Mutating a minibinder against ribonuclease P protein

The target is the ribonuclease P protein component from Clostridium beijerinckii.

Target sequence: MIYRLKKNFEFTIVYKRGKSFANELLVMYILKNRRNKDRDFLAYSKVGISVSKKVGNSVVRSRCKRLITESFRLNYNYIVKGYDFVFIARNPLQSKSYFEVERAMRSLIKKAGLYNNEEITNTPN

Starting binder: MTKEELKALALGTFIEVMIYDKYTNDAIKEIAEDSAPELDEMTKDEIKNFIEYFKDLLVEAKAAQAAEEEAQ

Folding the sequences together gives this model.
């Protein structure tokens, strides 16, 4: 189960007020959102994904979205909760493997200081 | 409140956030037009949650503006 940013409202706010981090494959926006609480008042994070038409056709864009989604799902339990994330695919991502995208995402999350502990940063490939 | 009343409040509050975030009038119109249909697919509880989030954003924006005015 993954919590998604789906509405234009959510993306607009994150782009305007969020902090950004980038590498060759991805731009990542983050914004703290104290309203991200479930009914038990446990914090969660949401993820939104944007892939421009400039990256490729619908098949290419769908693959990019899947790679980013699965990379985020893999990391979810190891990241700080209570944030809205937006990932934007950069053009080189379209030619990359899942492993390369996942590594690029880990690099950004580490750069932002959003991992819960150091064990994830020491995991080999 | 009815769902229609909640949708109008959510959109109005969101527009106010964009004004304080200094979006141009053209950008506000475009974003609001793109966003309005999304409210139709939401439950009343989801809309209420967004209204509260937008209100939090307004409080932050108004505080930031007041601090700037005092610094002048």
């Amino acid at each position: 189960m993954i919590y998604r940013l789906k509405k234009n409202f959510e993306f607009t706010i994150v782009y305007k007020r969020g902090k950004s981090f980038a590498n060759e494959l991805l731009v990542m926006y983050i914004l703290k959102n104290r309203r991200n609480k479930d009914r038990d008042f446990l914090a969660y994070s949401k993820v939104g994904i944007s892939v421009s038409k400039k990256v490729g056709n619908s098949v290419v864009r769908s693959r990019c979205k899947r790679l980013i989604t699965e990379s985020f799902r893999l990391n979810y339990n190891y990241i700080v909760k209570g944030y809205d994330f937006v990932f934007i695919a950069r053009n080189p991502l379209q030619s990359k493997s899942y492993f390369e995208v996942e590594r690029a995402m880990r690099s950004l999350i580490k750069k932002a200081g959003l991992y819960n502990n150091e064990e994830i940063t020491n995991t080999p490939n | 409140m009815t769902k229609e009343e909640l949708k109008a409040l959510a959109l109005g509050t969101f527009i106010e956030v964009m004004i304080y975030d200094k979006y141009t009038n053209d950008a506000i119109k475009e974003i609001a037009e793109d966003s309005a249909p999304e409210l139709d697919e939401m439950t009343k509880d989801e809309i209420k949650n967004f209204i509260e989030y937008f209100k939090d954003l307004l409080v932050e924006a108004k505080a930031a503006q007041a601090a700037e005015e005092e610094a002048q």

All structures and binding outcomes here are a computer model's predictions, not measurements.

Step 1. What does L57->W, in the binder's third helix, do to the starting design?

Prediction: The variant is expected to be a much weaker binder. L57 lies against target I13 and R17 and makes a backbone hydrogen bond with R17. With tryptophan, the model finds no reliable placement for the binder, perhaps because the double ring is too large for the space. The starting sequence remains the working design.

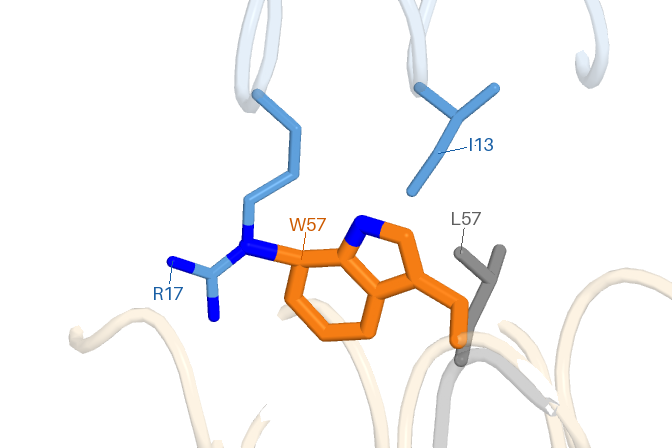
L57->W beside target I13 and R17, with the old side chain gray, the new one orange and target residues blue. These views use one predicted model apiece and draw its polar contacts as dashes; some don't hold up in repeat predictions, and the text doesn't count them.

Step 2. How does V17->W fare in the binder's first helix?

Prediction: Predicted binding is greatly reduced. V17 only grazes target R17, and the tryptophan variant has no dependable docked structure. A light contact need not mean there is room for a much bigger side chain. Valine stays.

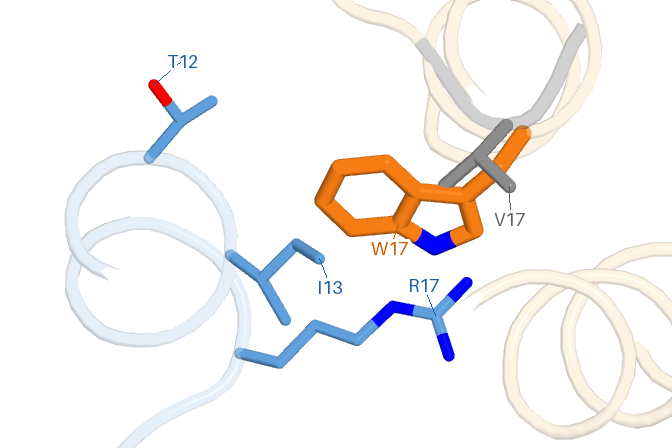
V17->W laid onto the earlier design's pose, with target T12, I13 and R17.

Step 3. What happens with L57->F, a single aromatic ring in the binder's third helix?

Prediction: By the model, this variant is far less likely to bind. Leucine's fit against target I13 and R17 gives way to an uncertain complex. Phenylalanine is also hydrophobic, which suggests that shape matters here as well as oiliness. L57 is kept.

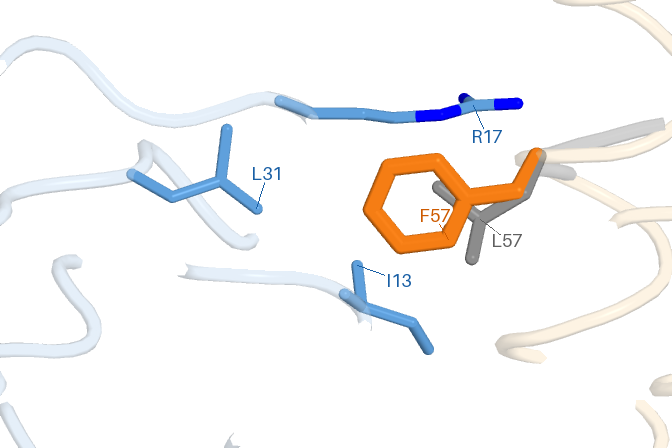
L57->F laid onto the earlier design's pose, with target I13, R17 and L31.

Step 4. Does E52->Y, in the binder's third helix, change anything?

Prediction: The mutation is predicted to be about neutral. Glutamate and tyrosine both just brush target R35, so the negative charge at this position seems to contribute little. The working design keeps E52.

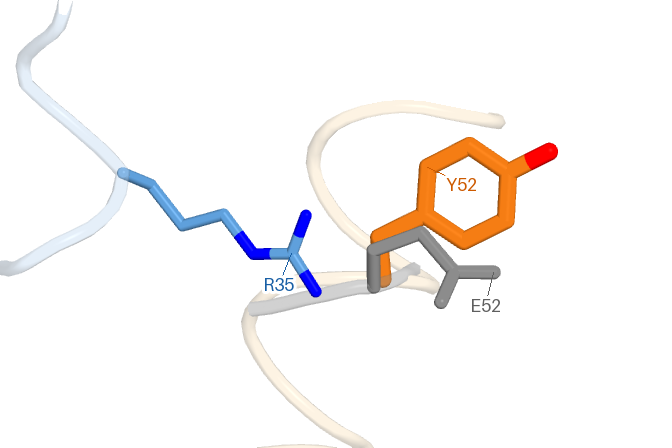
E52->Y near target R35.

Step 5. What is the effect of E38->Y in the binder's second helix?

Prediction: It is far inferior by the score. E38 rests against target K7 and N8 and hydrogen bonds to the backbone of N8, whereas the tyrosine variant cannot be placed with confidence. A carboxylate is a good acceptor for backbone NH groups and suits a neighboring lysine, roles that a bulky neutral ring probably fills poorly. E38 stays.

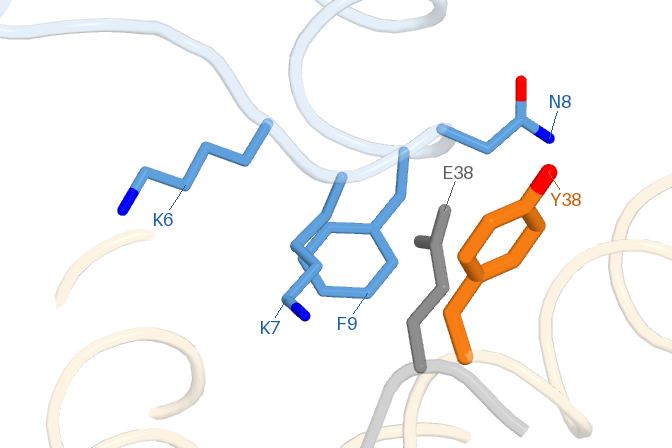
E38->Y with target K6, K7, N8 and F9.

Step 6. How does the binder respond to D56->M in its third helix?

Prediction: This is predicted to be strongly deleterious. D56 forms a salt bridge with target R35, and with methionine no convincing complex emerges. The loss of that charge pair is the likely cause, and the aspartate is retained.

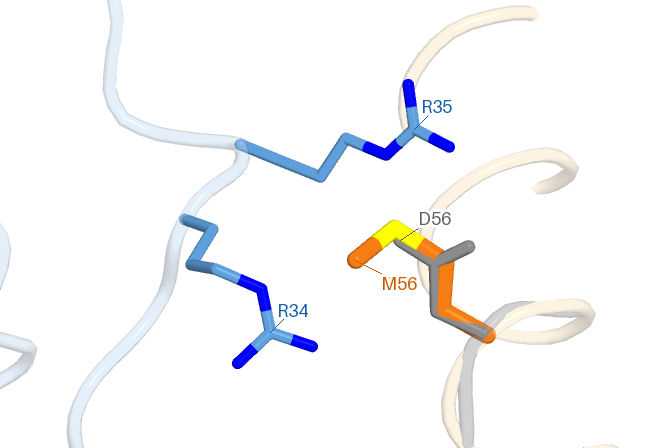
D56->M laid onto the earlier design's pose, with target R34 and R35.

Step 7. What about E38->M, a flexible, uncharged side chain in the binder's second helix?

Prediction: A much weaker binder is expected. Methionine has roughly glutamate's reach but is a poor substitute in the hydrogen bond to the target N8 backbone, and the binding mode becomes uncertain. Similar size is apparently not enough, so E38 remains.

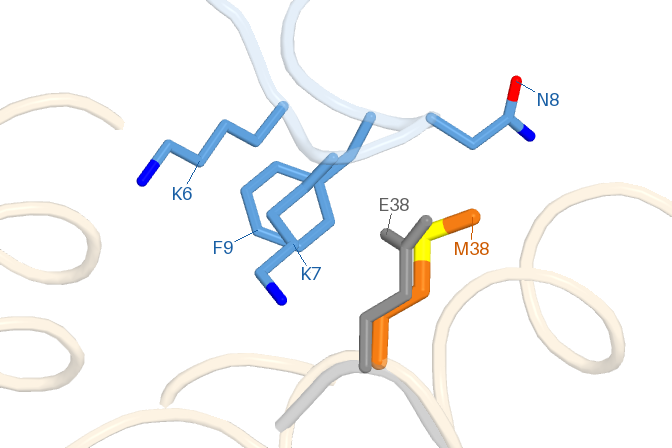
E38->M with target K6, K7, N8 and F9.

Step 8. What does E38->P do at the same binder position?

Prediction: Predicted binding is sharply reduced, and the mutation is dropped. The model gives no trustworthy arrangement to replace glutamate's contacts with target K7 and N8. Proline lacks the carboxylate and may also distort the helix.

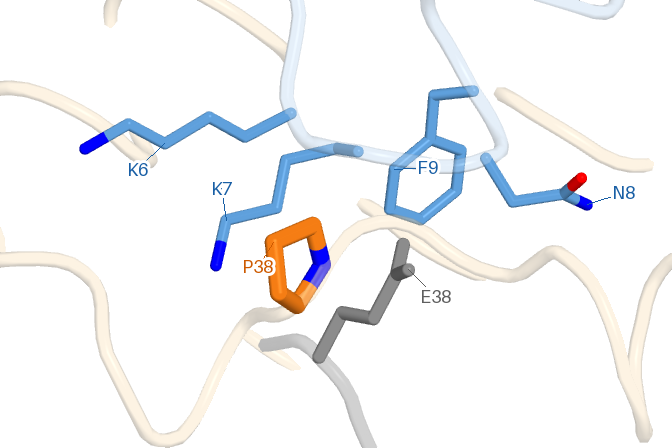
E38->P laid onto the earlier design's pose, with target K6, K7, N8 and F9.

Step 9. How does F14->M, in the binder's first helix, compare with the working design?

Prediction: It is inferior by the score. F14 sits against target F9, T12 and I13, a largely nonpolar patch of helix, while the methionine variant has no clear docking position. A broad, rigid ring probably covers this patch better than a thin, flexible chain. F14 is kept.

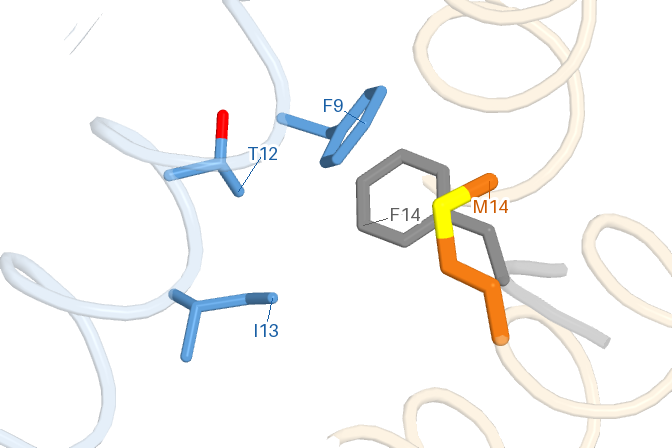
F14->M with target F9, T12 and I13.

Step 10. What follows from E38->L, a branched hydrophobic side chain in the binder's second helix?

Prediction: The model rates this variant far less likely to bind, so E38 stays. Leucine cannot make glutamate's side-chain hydrogen bond to the target N8 backbone, and the complex is again unresolved. Tyrosine, methionine, proline and leucine differ widely in shape, so the missing carboxylate is the simplest explanation for all four.

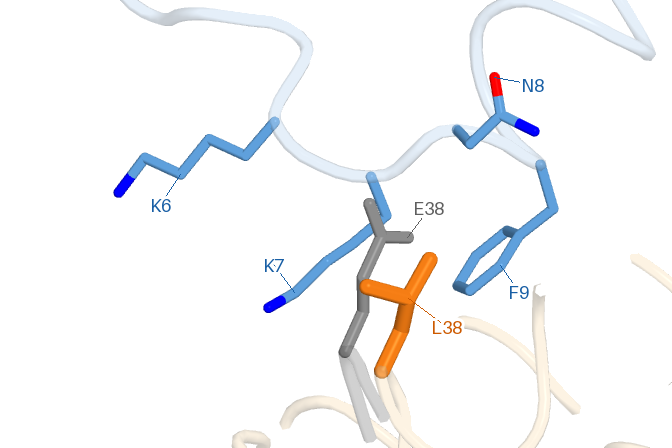
E38->L with target K6, K7, N8 and F9.

Step 11. What happens when Y53->R puts a positive charge in the binder's third helix?

Prediction: Predicted binding is about unchanged. The binder, however, docks differently. Y53 lies against target I13, N33 and R35, whereas R53 meets target L74, Y78 and I120, forms a salt bridge with E102 and sits near the like charge of R106. The result therefore does not show that arginine suits the original site. The working design keeps Y53.

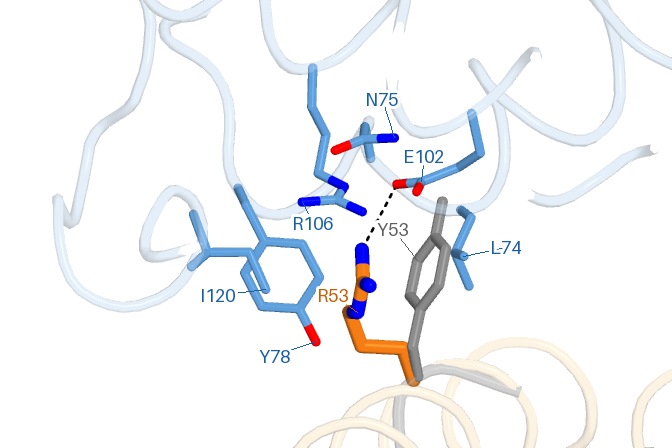
Y53->R with the old binder laid onto the new pose, among target L74, N75, Y78, E102, R106 and I120.

Step 12. What does the charge reversal D34->K do in the binder's second helix?

Prediction: The variant is expected to be a much stronger binder. D34 hardly reaches target N8, but K34 packs against it. Lysine's longer chain may close a gap that aspartate leaves open, although this contact alone does not clearly explain so large a change. K34 enters the working design.

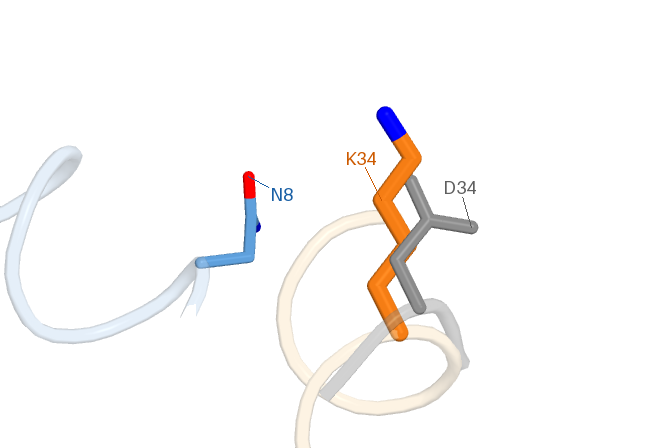
D34->K beside target N8.

Step 13. How does F50->T, a smaller side chain in the binder's third helix, fare?

Prediction: Predicted binding is improved. In the working design, F50 contacts target F9 and E10, while T50 touches only F9. Elsewhere, binder Y23 loses its contact with target T12. Lost contacts do not explain a gain, but threonine may fit more easily than a large nonpolar ring beside the target's charged E10. T50 is carried forward with K34.

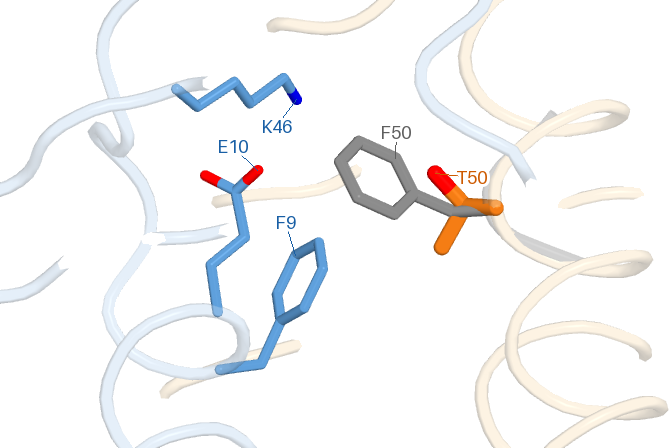
F50->T with target F9, E10 and K46.

Step 14. What is the effect of A27->Q in the binder's second helix?

Prediction: The two designs are about level by the score. Neither alanine nor glutamine makes a consistent contact with the target, so the added polar group appears to have no partner there. A27 stays.

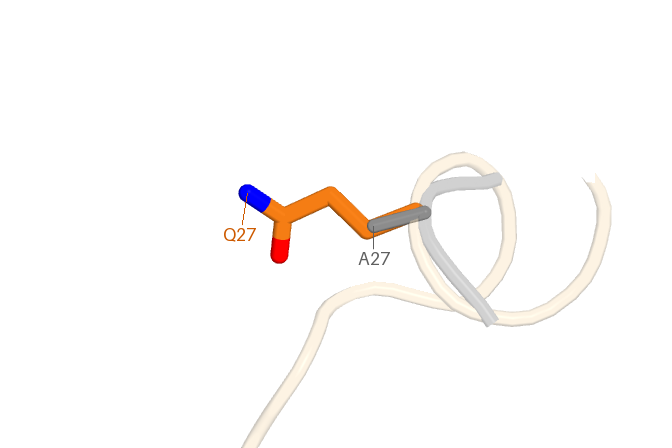
A27->Q, with no target residue close enough to draw.

Step 15. Does S35->T, an added methyl group in the binder's second helix, change anything?

Prediction: The mutation is predicted to be beneficial. S35 hydrogen bonds to target N8 in the starting complex, but in the working design it lies against target F9, as does T35. The partner is the same, so the gain may come from a snugger fit of the methyl group against the ring. T35 joins K34 and T50 in the working design.

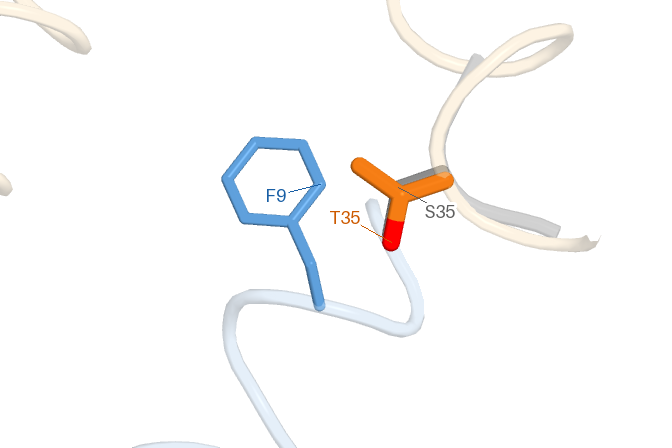
S35->T beside target F9.

Step 16. How does the binder respond to G12->K in its first helix?

Prediction: Predicted binding is essentially unchanged. Neither residue holds a lasting contact with the target. Lysine generally favors helices more than glycine does, but no advantage shows here, and G12 is retained.

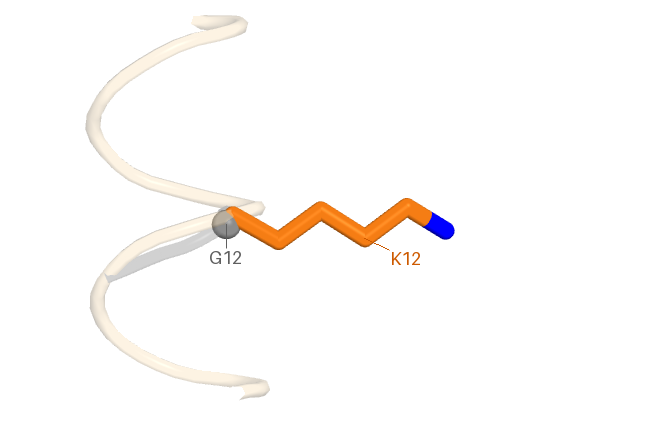
G12->K, with no target residue close enough to draw.

Step 17. What does the charge reversal E52->R do in the binder's third helix?

Prediction: By the model, the variant is about as likely to bind as the working design. E52 only skims target R35, while R52 lies against it. The extra contact may be offset by repulsion between the arginines, or, as the tyrosine result also suggests, this position may simply matter little. E52 stays.

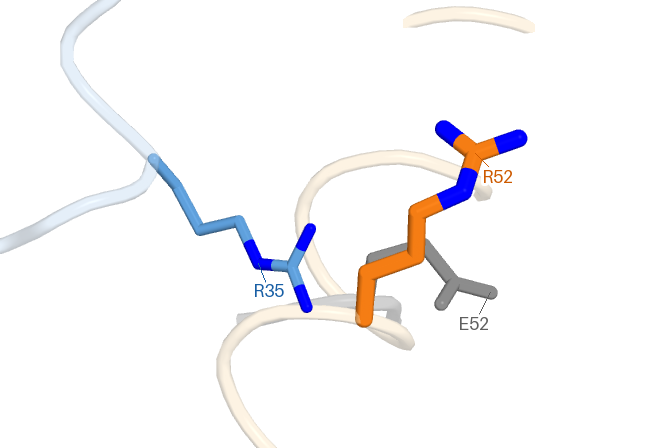
E52->R near target R35.

Step 18. What about L57->M, an unbranched hydrophobic side chain in the binder's third helix?

Prediction: A weaker binder is expected. M57 keeps leucine's contacts with target I13 and R17, including the backbone hydrogen bond, so the contacts alone do not account for the drop. Taken with the tryptophan and phenylalanine results, it suggests that the site prefers leucine's compact, branched shape. L57 is kept.

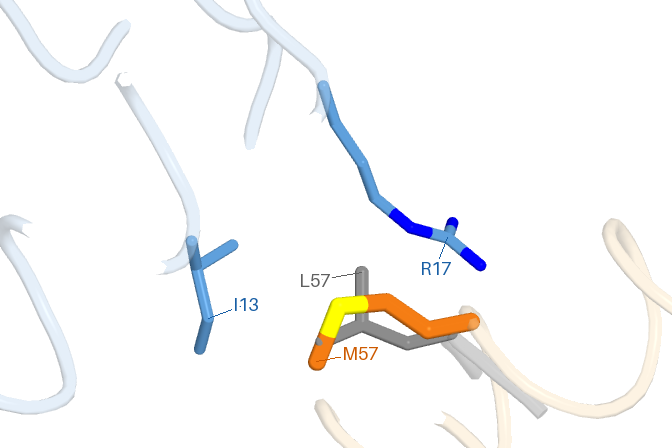
L57->M with target I13 and R17.

Step 19. How does Y53->S, in the binder's third helix, compare with the working design?

Prediction: It is predicted to be deleterious. Y53 spans target I13, N33 and R35, whereas serine makes only a glancing contact with R35. The ring probably provides coverage that a short side chain cannot, even one with a hydroxyl group. Y53 stays.

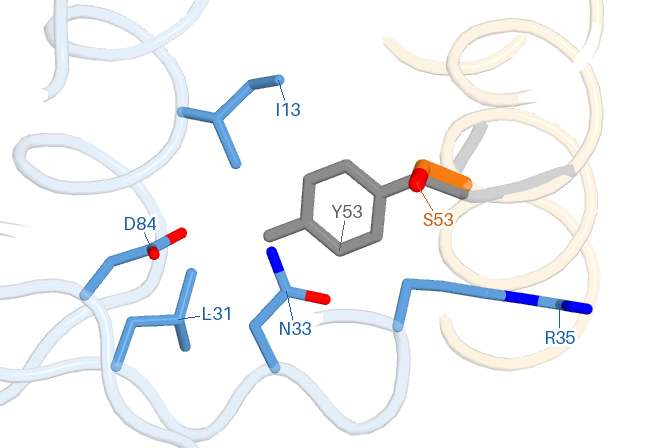
Y53->S with target I13, L31, N33, R35 and D84.

The best design overall carries D34->K/S35->T/F50->T. It is expected to be a far stronger binder than the start, and the model is confident of its interface.

Final binder: MTKEELKALALGTFIEVMIYDKYTNDAIKEIAEKTAPELDEMTKDEIKNTIEYFKDLLVEAKAAQAAEEEAQ

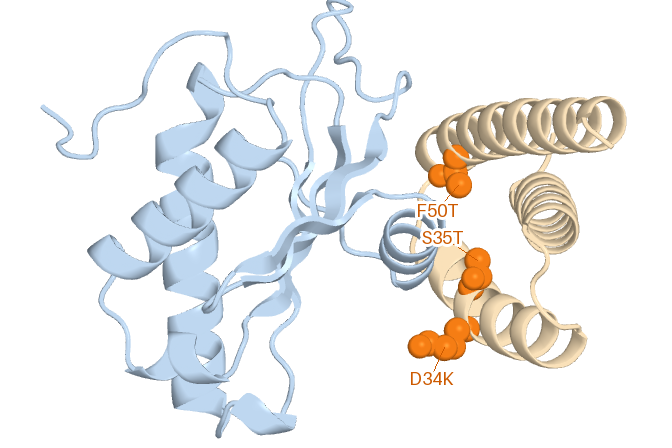
The whole final complex, with the target pale blue, the binder pale orange and the side chains that differ from the start as orange spheres.

For this target, the predictions favor a binder that covers the hydrophobic pair F9 and I13 with well-fitted side chains. Binder F14 and F54 touch both, Y53 and L57 meet target I13, and T35, M42 and T50 meet target F9. Among the residues compared, the model prefers phenylalanine at binder position 14, leucine at 57, threonine at 35 and 50, and, for this docking site, tyrosine at 53.

Around that center, the predictions favor acidic side chains that match the target's backbone and positive charges. Binder E38 hydrogen bonds to the backbone of target N8 and F9 in the final complex, and binder D56 pairs with target R35. Binder D21 and E60 form salt bridges with target R17, and binder E41 with target K7, although these three, like M42 and F54, are not tested by mutation. Acid is not preferred everywhere: at binder position 34, beside target N8, lysine is strongly favored over aspartate.

The predictions argue against removing the binder's carboxylates at 38 and 56, putting an aromatic ring or methionine at 57, placing tryptophan at 17, or trading the rings at 14 and 53 for methionine and serine, respectively. The mutations tried at binder positions 12, 27 and 52, which lie away from the target or at its edge, make little difference to predicted binding.